# Interface substitutions in a nanobody against FabZ

The target is a 3-hydroxyacyl-ACP dehydratase FabZ family protein from Burkholderiales.

Target sequence: MNFDAAHILHVMPQRYPMLLIDRFEALPDPERGLAFKNITLNEPCYQHVQGTPVADEMLAYPLALLLESFGQGVGLLLSQQGFLAQTQEQWAVVFGEFIGVEVKGGAYPGDRLRHEIKLDLVSATMAVASGETRVGERSIVSYRSVKVFRVPHATLVRELSDA

Starting nanobody (VHH), numbered sequentially along the chain: QVQLVESGGGSVQAGGSLRLSCAASGKTLIIIAMGWFRQAPGKEREGVAALFLYFDFTYYADSVKGRFTVSLDNAKNTVYLQMNSLKPEDTALYYCAAALGSTGGHLPEELYRYWGQGTQVTVSA

Computed backbone of the complex, before any changes:
């Protein structure tokens, strides 16, 4: 099932400036999914480049944010598996480690990250995913093993208990 | 795979200043946020200040607002805590911590995966 923005907001606990997925598309294989992030000049990570001469490397989307975006895609795919069932007050996903991350290129404003995700192992407390991130036809990052853990949802959104 | 080393602790009289440093090494490109925590004897550890590495967003405990400033030197992979107008109640072991990616959109202590060994700050009356 494809997730529009309203559904992503329902499932994901993250909000601005840390919600880094715009769309999710289900695949026929339930262990696979596609997640997308549009990179714009209006990203918070570019706030420091305003009003200065701009070198191309200053516009590269930071690797840590790219990895977080991929991980949020993994979280969305896991929500379809019942691993999180709800991103309510019970469980959310955090990174454990990245293994075999190969950086082949970068992404820039105007690009759309396409995270291609495969779940390799899902257990009661953890999951392992692999995949790659593409921009158009270019593979920019590949992931041999991304381990995530389940944690209590309250751990991640303590300050959001009151609206 | 991230190592954090604090420095700059010491003793100072009330009203004085200290600047703590935290140098990060290892796989530092995976870090999203860094923060400072402190633990006084017999007390629970509490958050003091934090910043995101890729956004102009900082967080301060109410007890230190206006007196402490957290900042980042990306070229040196170093986070600083400038502590001004120090009070005896600021006496504590100060820890630097680093967070990986997050699903919460906030930076609670539980998201900090790497911790330094701490540096002692002592403020005498």
């Amino acid at each position: 099932m494809n997730f529009d923005a309203a559904h992503i907001l329902h499932v994901m606990p993250q909000r601005y400036p840390m919600l880094l997925i715009d769309r999710f598309e289900a695949l026929p294989d339930p262990e696979r999914g596609l997640a997308f992030k549009n990179i714009t000049l209006n990203e918070p990570c570019y706030q420091h480049v305003q009003g200065t001469p701009v070198a191309d490397e200053m516009l590269a989307y930071p690797l840590a944010l790219l990895l977080e975006s991929f991980g949020q895609g993994v979280g969305l795919l896991l929500s379809q598996q019942g691993f999180l069932a709800q991103t309510q007050e019970q469980w959310a996903v955090v990174f454990g480690e990245f293994i075999g991350v190969e950086v082949k290129g970068g992404a820039y404003p105007g690009d759309r990250l396409r995270h291609e995700i495969k779940l390799d192992l899902v257990s009661a407390t953890m999951a392992v995913a692999s995949g790659e991130t593409r921009v158009g036809e270019r593979s920019i990052v590949s992931y041999r093993s991304v381990k995530v853990f389940r944690v209590p949802h309250a751990t991640l959104v303590r300050e959001l208990s009151d609206a | 795979q991230v190592q954090l080393v604090e420095s700059g602790g010491g003793s100072v009289q009330a009203g004085g200043s200290l600047r703590l440093s935290c140098a990060a090494s290892g796989k530092t490109l995976i870090i999203i946020a860094m923060g400072w925590f402190r633990q006084a004897p017999g007390k629970e550890r509490e958050g003091v200040a934090a910043l995101f590495l890729y956004f102009d967003f900082t967080y301060y405990a109410d007890s230190v607002k206006g007196r402490f400033t957290v900042s980042l030197d990306n070229a040196k992979n170093t986070v600083y805590l400038q502590m001004n107008s120090l009070k005896p109640e600021d006496t504590a072991l100060y820890y630097c911590a680093a967070a990986l990616g997050s699903t919460g959109g906030h930076l609670p202590e539980e998201l900090y995966r790497y911790w330094g060994q701490g540096t002692q700050v002592t403020v005498s009356a």

All structures and outcomes described here are computational predictions, evaluated at the binding interface rather than measured.

## CDR1, CDR2 and CDR3 around the target's L63–E68 helix

Trial 1 introduces I32T and Y54W, following which predicted binding is reduced. In CDR1, I32 lies against target M18, L65 and E68, whereas the smaller, more polar threonine reaches only target A64. In CDR2, tryptophan keeps the tyrosine's contacts with target P62, A64 and L65. Lost packing at position 32 is a plausible cause, although the substitutions are not separated. The starting sequence remains the working design.

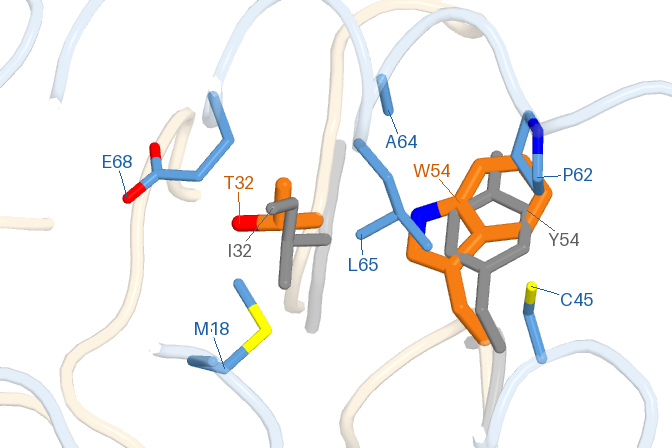
Y54W and I32T near target M18, P62, A64, L65 and E68, with old side chains in gray, new ones in orange and target residues in blue. These views use one predicted model apiece and draw its polar contacts as dashes; the description keeps to bonds found in a majority of the models.

In trial 2, swapping in F52M and Y54L is expected to leave the nanobody a far weaker binder. These CDR2 rings normally cover a nonpolar patch, F52 meeting target M18 and Y54 meeting target P62, A64 and L65. The variant cannot be placed reliably on the target, so its contacts are unknown. Flexible, nonaromatic side chains may fit this patch less well.

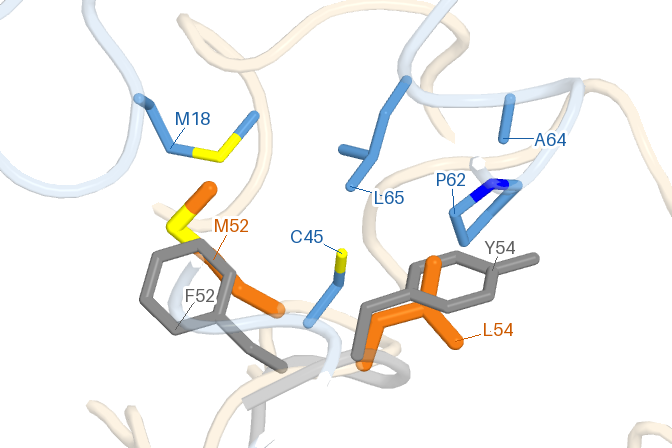
Y54L and F52M with target M18, P62, A64 and L65.

Carrying G101P in trial 3, the binder is impaired in predicted binding relative to the working design. The CDR3 glycine only grazes target E68 and F95, while proline rests against both and against target F98. Binder R113 gains a hydrogen bond to the backbone of target G96, and binder F55 loses target C45. The added contacts do not explain the decline; the loop may need glycine's backbone freedom.

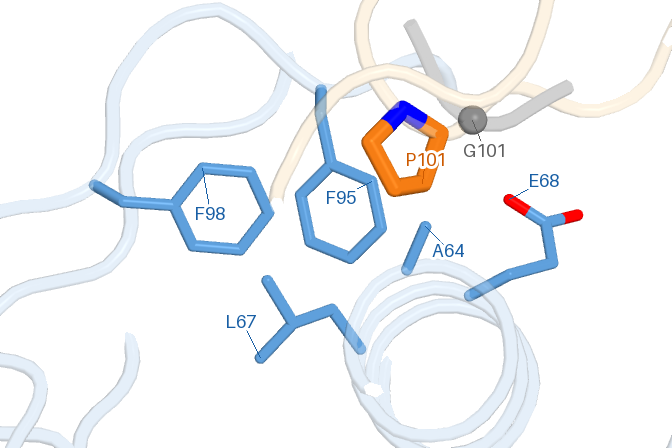
G101P with target E68, F95 and F98.

Following I32Y in trial 4, modelled binding is greatly reduced. Isoleucine fits among target M18, L65 and E68, but the tyrosine variant yields no dependable binding arrangement. Because this substitution is made alone, it identifies position 32 as sensitive, probably because the space is too tight for a large, rigid ring.

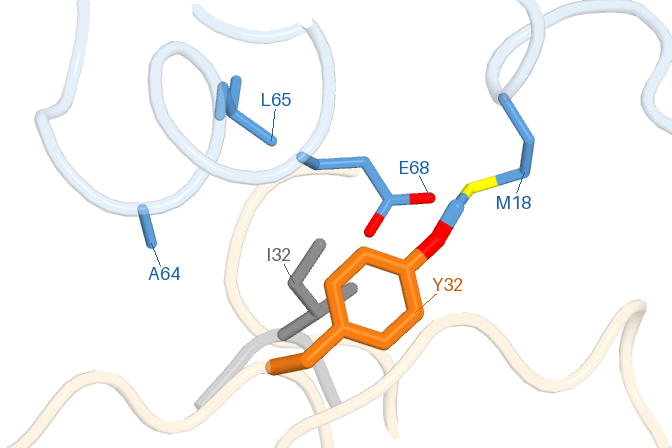
I32Y with target M18, A64, L65 and E68.

## CDR3 and CDR1 along the target's helices and F95 strand

In trial 5, swapping in P108S is predicted to make the nanobody a stronger binder. The CDR3 proline makes only glancing contact with target T155 and L156 in the C-terminal helix. Serine hydrogen-bonds to the T155 backbone and sits against L156, while binder S102 gains contact with target M18. The hydroxyl, which proline lacks, may help anchor the loop. P108S enters the working design.

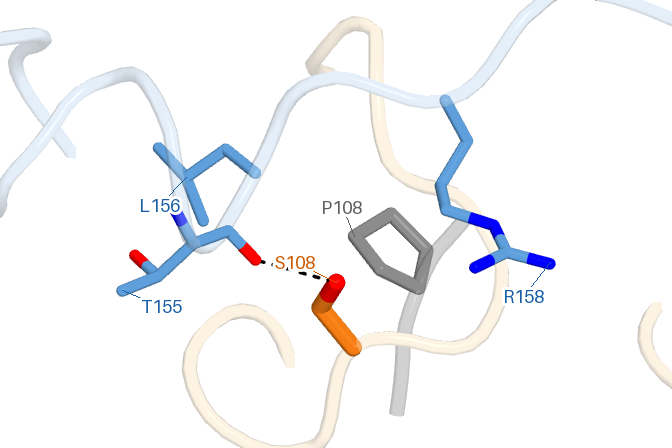
P108S with target T155, L156 and R158.

With I30P and G101N in trial 6, the binder is severely impaired in computed binding. Proline extends the contact of position 30 from target L67 to L63 and A64 as well, and asparagine lies against target V94 and F95. Binder S108 also reaches target E159. However, binder L29 loses its backbone hydrogen bond with target A64, and binder L100 leaves target F95. Both substitutions restrict the backbone and may displace these neighbors.

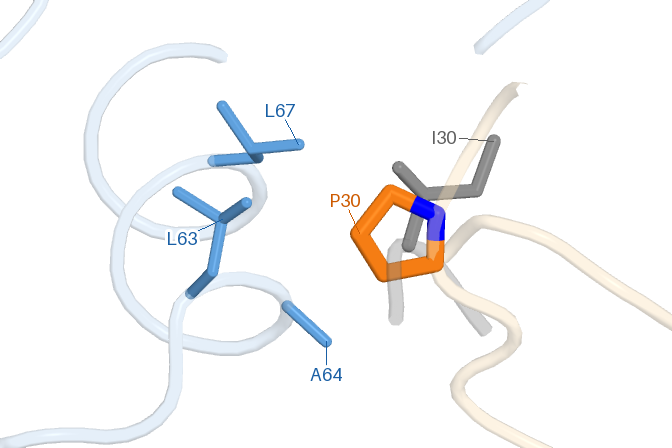
I30P with target L63, A64 and L67.

Following Y59N and L100E in trial 7, predicted binding is sharply reduced. Binder Y59 rests on target L160, and binder L100 on target F95 and F98. Both replacements merely skim those surfaces, and the nanobody shifts on the target. A carboxylate is a poor partner for phenylalanine rings, and asparagine offers little nonpolar surface, so either change could contribute.

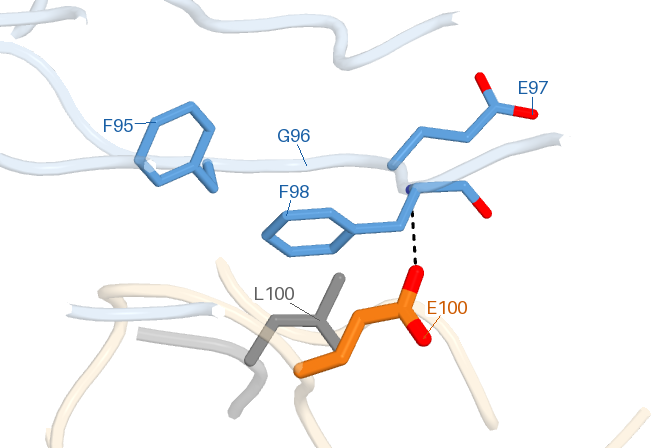
L100E with target F95, G96, E97 and F98.

Trial 8 swaps in I31T and S108P, which are expected to leave a much weaker binder. Position 31 has marginal contact with target A64 with either side chain. The restored proline touches target T155 but gives up the hydrogen bond to its backbone and the packing against target L156, while binder H106 gains target E159. This agrees with the preference for serine in trial 5, though I31T may add to the loss.

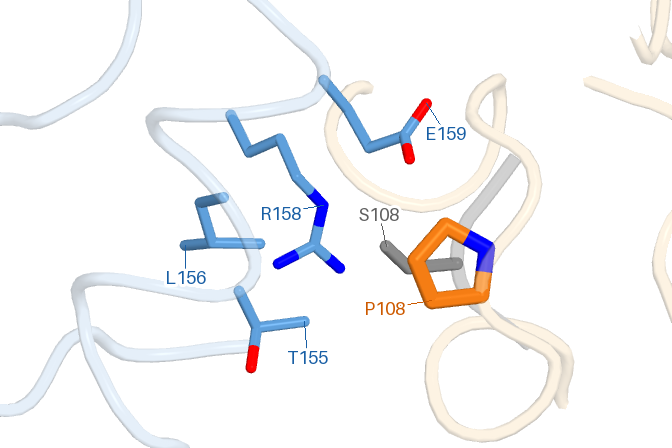
S108P with target T155, L156 and E159.

Carrying I30F in trial 9, the binder is impaired in modelled binding. The larger side chain keeps target L67 and adds target L63 and V101. Elsewhere, binder Y59 reaches target A163, and binder H106 and L107 engage target E159. Yet, as in trial 6, binder L29 loses its backbone bond with target A64 and binder L100 loses target F95. These interactions appear to matter more than the added surface.

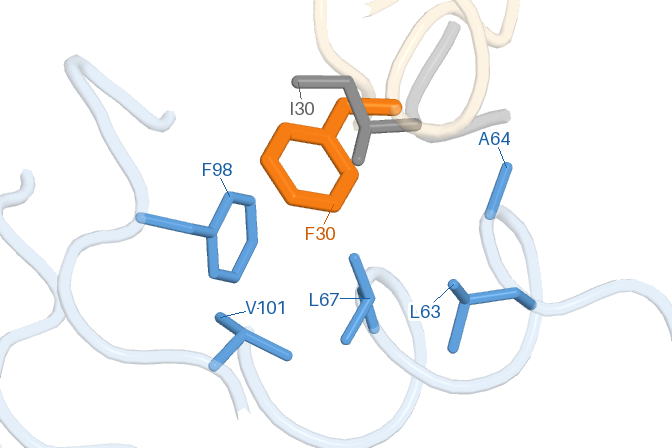
I30F with target L63, A64, L67 and V101.

Following R113S in trial 10, predicted binding is strongly reduced. The CDR3 arginine lies against target G96, whereas serine forms a hydrogen bond to the backbone of target F95. Binder H106 and L107 again engage target E159. The contacts do not readily account for so large a loss, but arginine's length or charge may matter beside this strand.

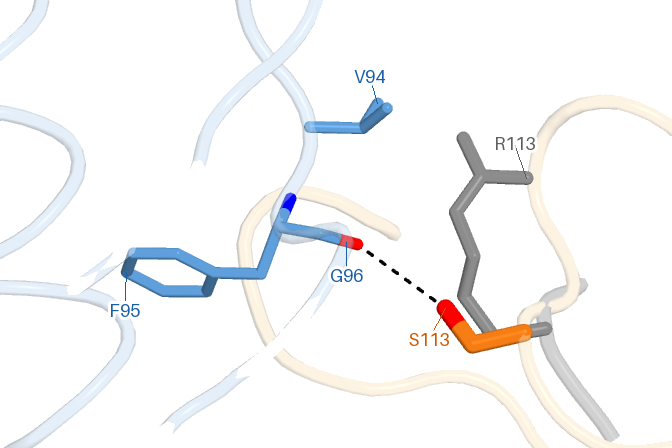
R113S with target V94, F95 and G96.

In trial 11, introducing I32R and H106L is predicted to leave a far weaker binder. In the working design, I32 contacts target M18, L65 and E68, while H106 only brushes target R158. No trustworthy complex emerges for the variant. A long, charged side chain may be hard to accommodate at position 32 despite the nearby target E68, although an effect of H106L cannot be excluded.

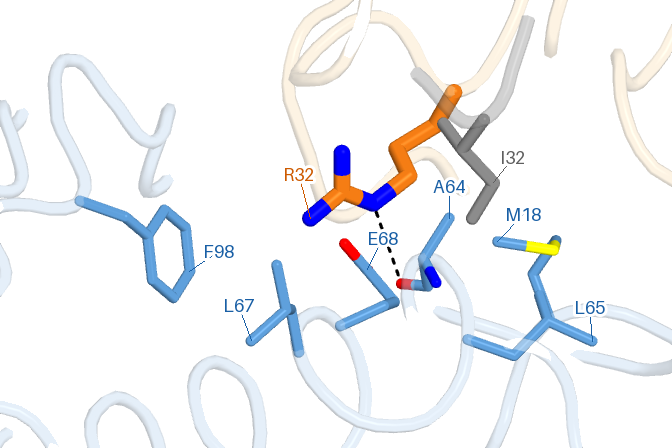
I32R with target M18, L65 and E68.

## CDR3 and the target's C-terminal helix

Carrying L29D and G105Y in trial 12, the binder is improved in predicted binding. Position 29 keeps its hydrogen bond with target A64, which involves only backbone atoms. Binder G105 has no persistent contact, whereas tyrosine hydrogen-bonds to target H153 and lies across H153, L156, V157 and R158. Binder L107 also gains target E159. The ring and hydroxyl plausibly suit this mixed surface, but their effect is not isolated from L29D. Both substitutions join the working design.

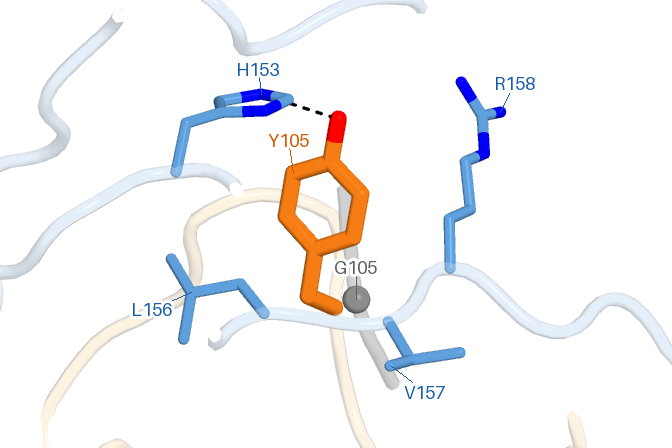
G105Y with target H153, L156, V157 and R158.

Following I32L and G104E in trial 13, computed binding is essentially unaltered. Leucine retains target M18 and E68 but loses L65. Glutamate, replacing a glycine with no stable contact, touches target P13 and hydrogen-bonds to target H153, while binder F55 loses target C45. Gains and losses may offset each other, and the pair is not adopted.

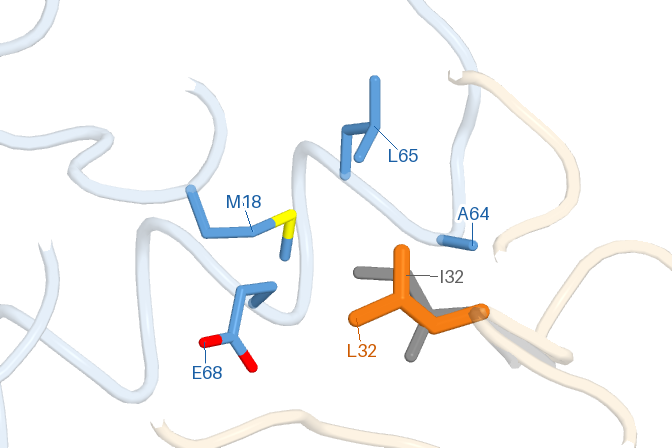
I32L with target M18, L65 and E68.

In trial 14, swapping in T103M and G104Y is expected to leave an about equally good binder. Methionine trades the threonine's contact with target L156 for a faint approach to target V93 and V94. The new tyrosine leans on target H153 and hydrogen-bonds to it. Meanwhile, binder S102 loses a backbone hydrogen bond to target Q14, and binder L107 loses target E159. A pair that engages H153 from position 104 again brings no net benefit, and the working design stands.

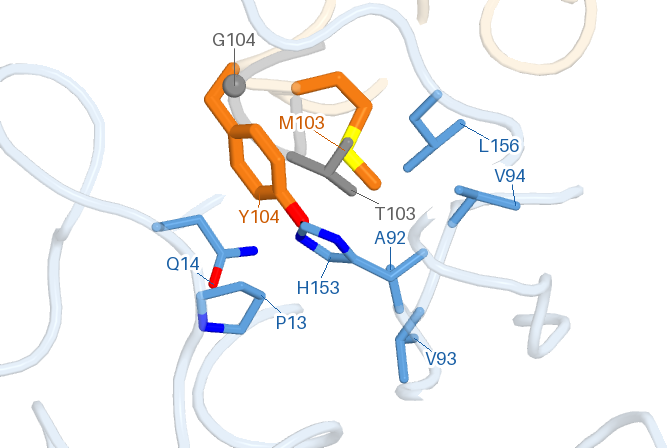
T103M and G104Y with target Q14, V93, V94, H153 and L156.

## CDR2 and its partner loops across the interface

With D56G and E110L in trial 15, the binder is roughly unchanged in modelled binding. Glycine gives up the aspartate's packing against target Q47 and H48 and its hydrogen bond to H48. In CDR3, leucine settles against target T155 and L156, where glutamate only skirts target V94 and T155. Binder F55 and L107 lose target C45 and E159, respectively. New nonpolar contact may compensate for these losses; neither substitution is kept.

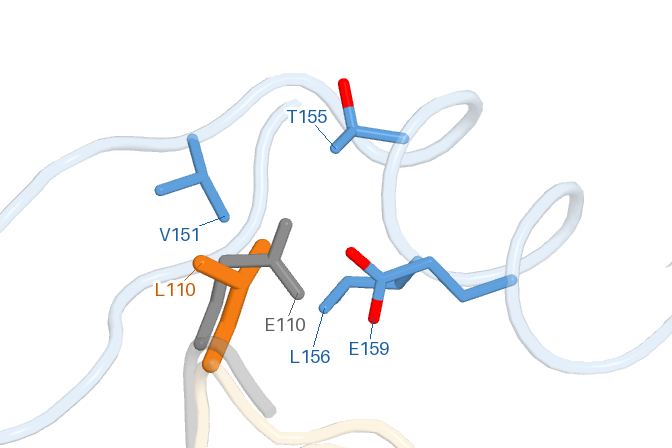
E110L with target V151, T155, L156 and E159.

Following I32L and F57L in trial 16, predicted binding is enhanced. Binder L32 keeps target E68 but not M18 or L65, and binder L57 keeps target P17 but not L160. Binder L107 loses target E159. Target C45 exchanges its contact with binder F55 for packing and a backbone-to-backbone hydrogen bond with binder Y54. Since both substituted residues lose contacts, the benefit may be indirect, through a reseating of CDR2. Trial 13 also contains I32L, but with another partner, so neither leucine can be credited alone. Both are carried forward.

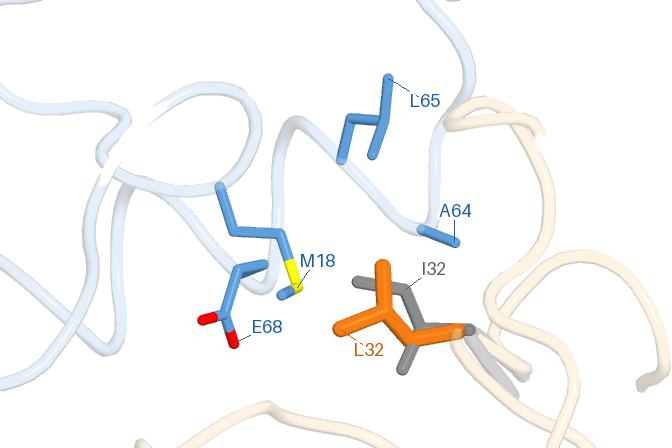
I32L with target M18, A64, L65 and E68.

Carrying L57P and H106Y in trial 17, the binder is impaired in predicted binding. Proline loses the leucine's contact with target P17, while position 106 scarcely reaches target M18 with either side chain. Binder L32 regains target M18 and binder F55 regains target C45, but binder Y54 loses both its packing and its backbone bond with C45. Proline may disturb the CDR2 arrangement seen in trial 16, although H106Y could also contribute. The pair is not retained.

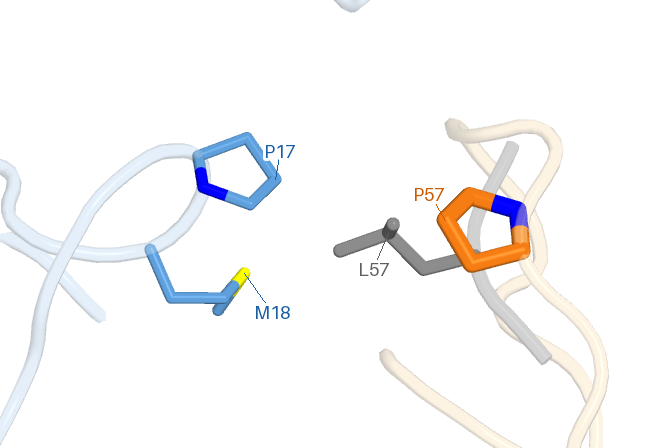
L57P with target P17 and M18.

## The interface as a whole

The best design overall is that of trial 16, which carries L29D, I32L, F57L, G105Y and P108S. It is predicted to bind far better than the starting nanobody, and its interface is modelled with confidence.

Final sequence: QVQLVESGGGSVQAGGSLRLSCAASGKTDIILAMGWFRQAPGKEREGVAALFLYFDLTYYADSVKGRFTVSLDNAKNTVYLQMNSLKPEDTALYYCAAALGSTGYHLSEELYRYWGQGTQVTVSA

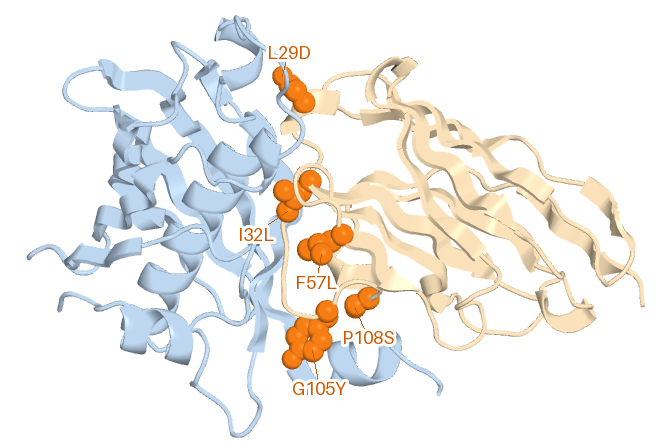
The whole final complex, with the target in pale blue, the binder in pale orange and side chains that differ from the start as orange spheres.

The predictions favor an aromatic CDR2, with binder F52, Y54 and F55 covering the largely nonpolar surface formed by target P17, M18, P44, C45, P62, A64 and L65. Leucines at binder positions 32 and 57 are favored as a pair and accompany a backbone bond from binder Y54 to target C45. In CDR1, the preference is for a medium-sized aliphatic residue at 32, isoleucine at 30 against target L67, and an intact backbone bond from position 29 to target A64, which both leucine and aspartate support.

In CDR3, the predictions favor leucine at 100 against target F95 and F98, glycine at 101, and arginine at 113 beside target G96. Binder S102, which is never varied, supplies hydrogen bonds to target Q14 and E68. The target's C-terminal helix is best matched by serine at 108 and by tyrosine at 105, the latter tested only together with L29D. In the final model, binder S108 touches target L156 without the hydrogen bond to T155, so its advantage may also reflect release from proline's rigidity. Binder positions 56, 103, 104 and 110 appear more tolerant, at least in the pairs tried.

The predictions disfavor bulky rings at binder positions 30 and 32, replacement of G101, and shortening R113 to serine. Paired substitutions also argue against threonine or arginine at 32, proline at 30 or 57, removal of the rings at 52 and 54, and asparagine at 59 with glutamate at 100. Added contacts alone are a poor guide, since several variants gain them and are still predicted to bind less well.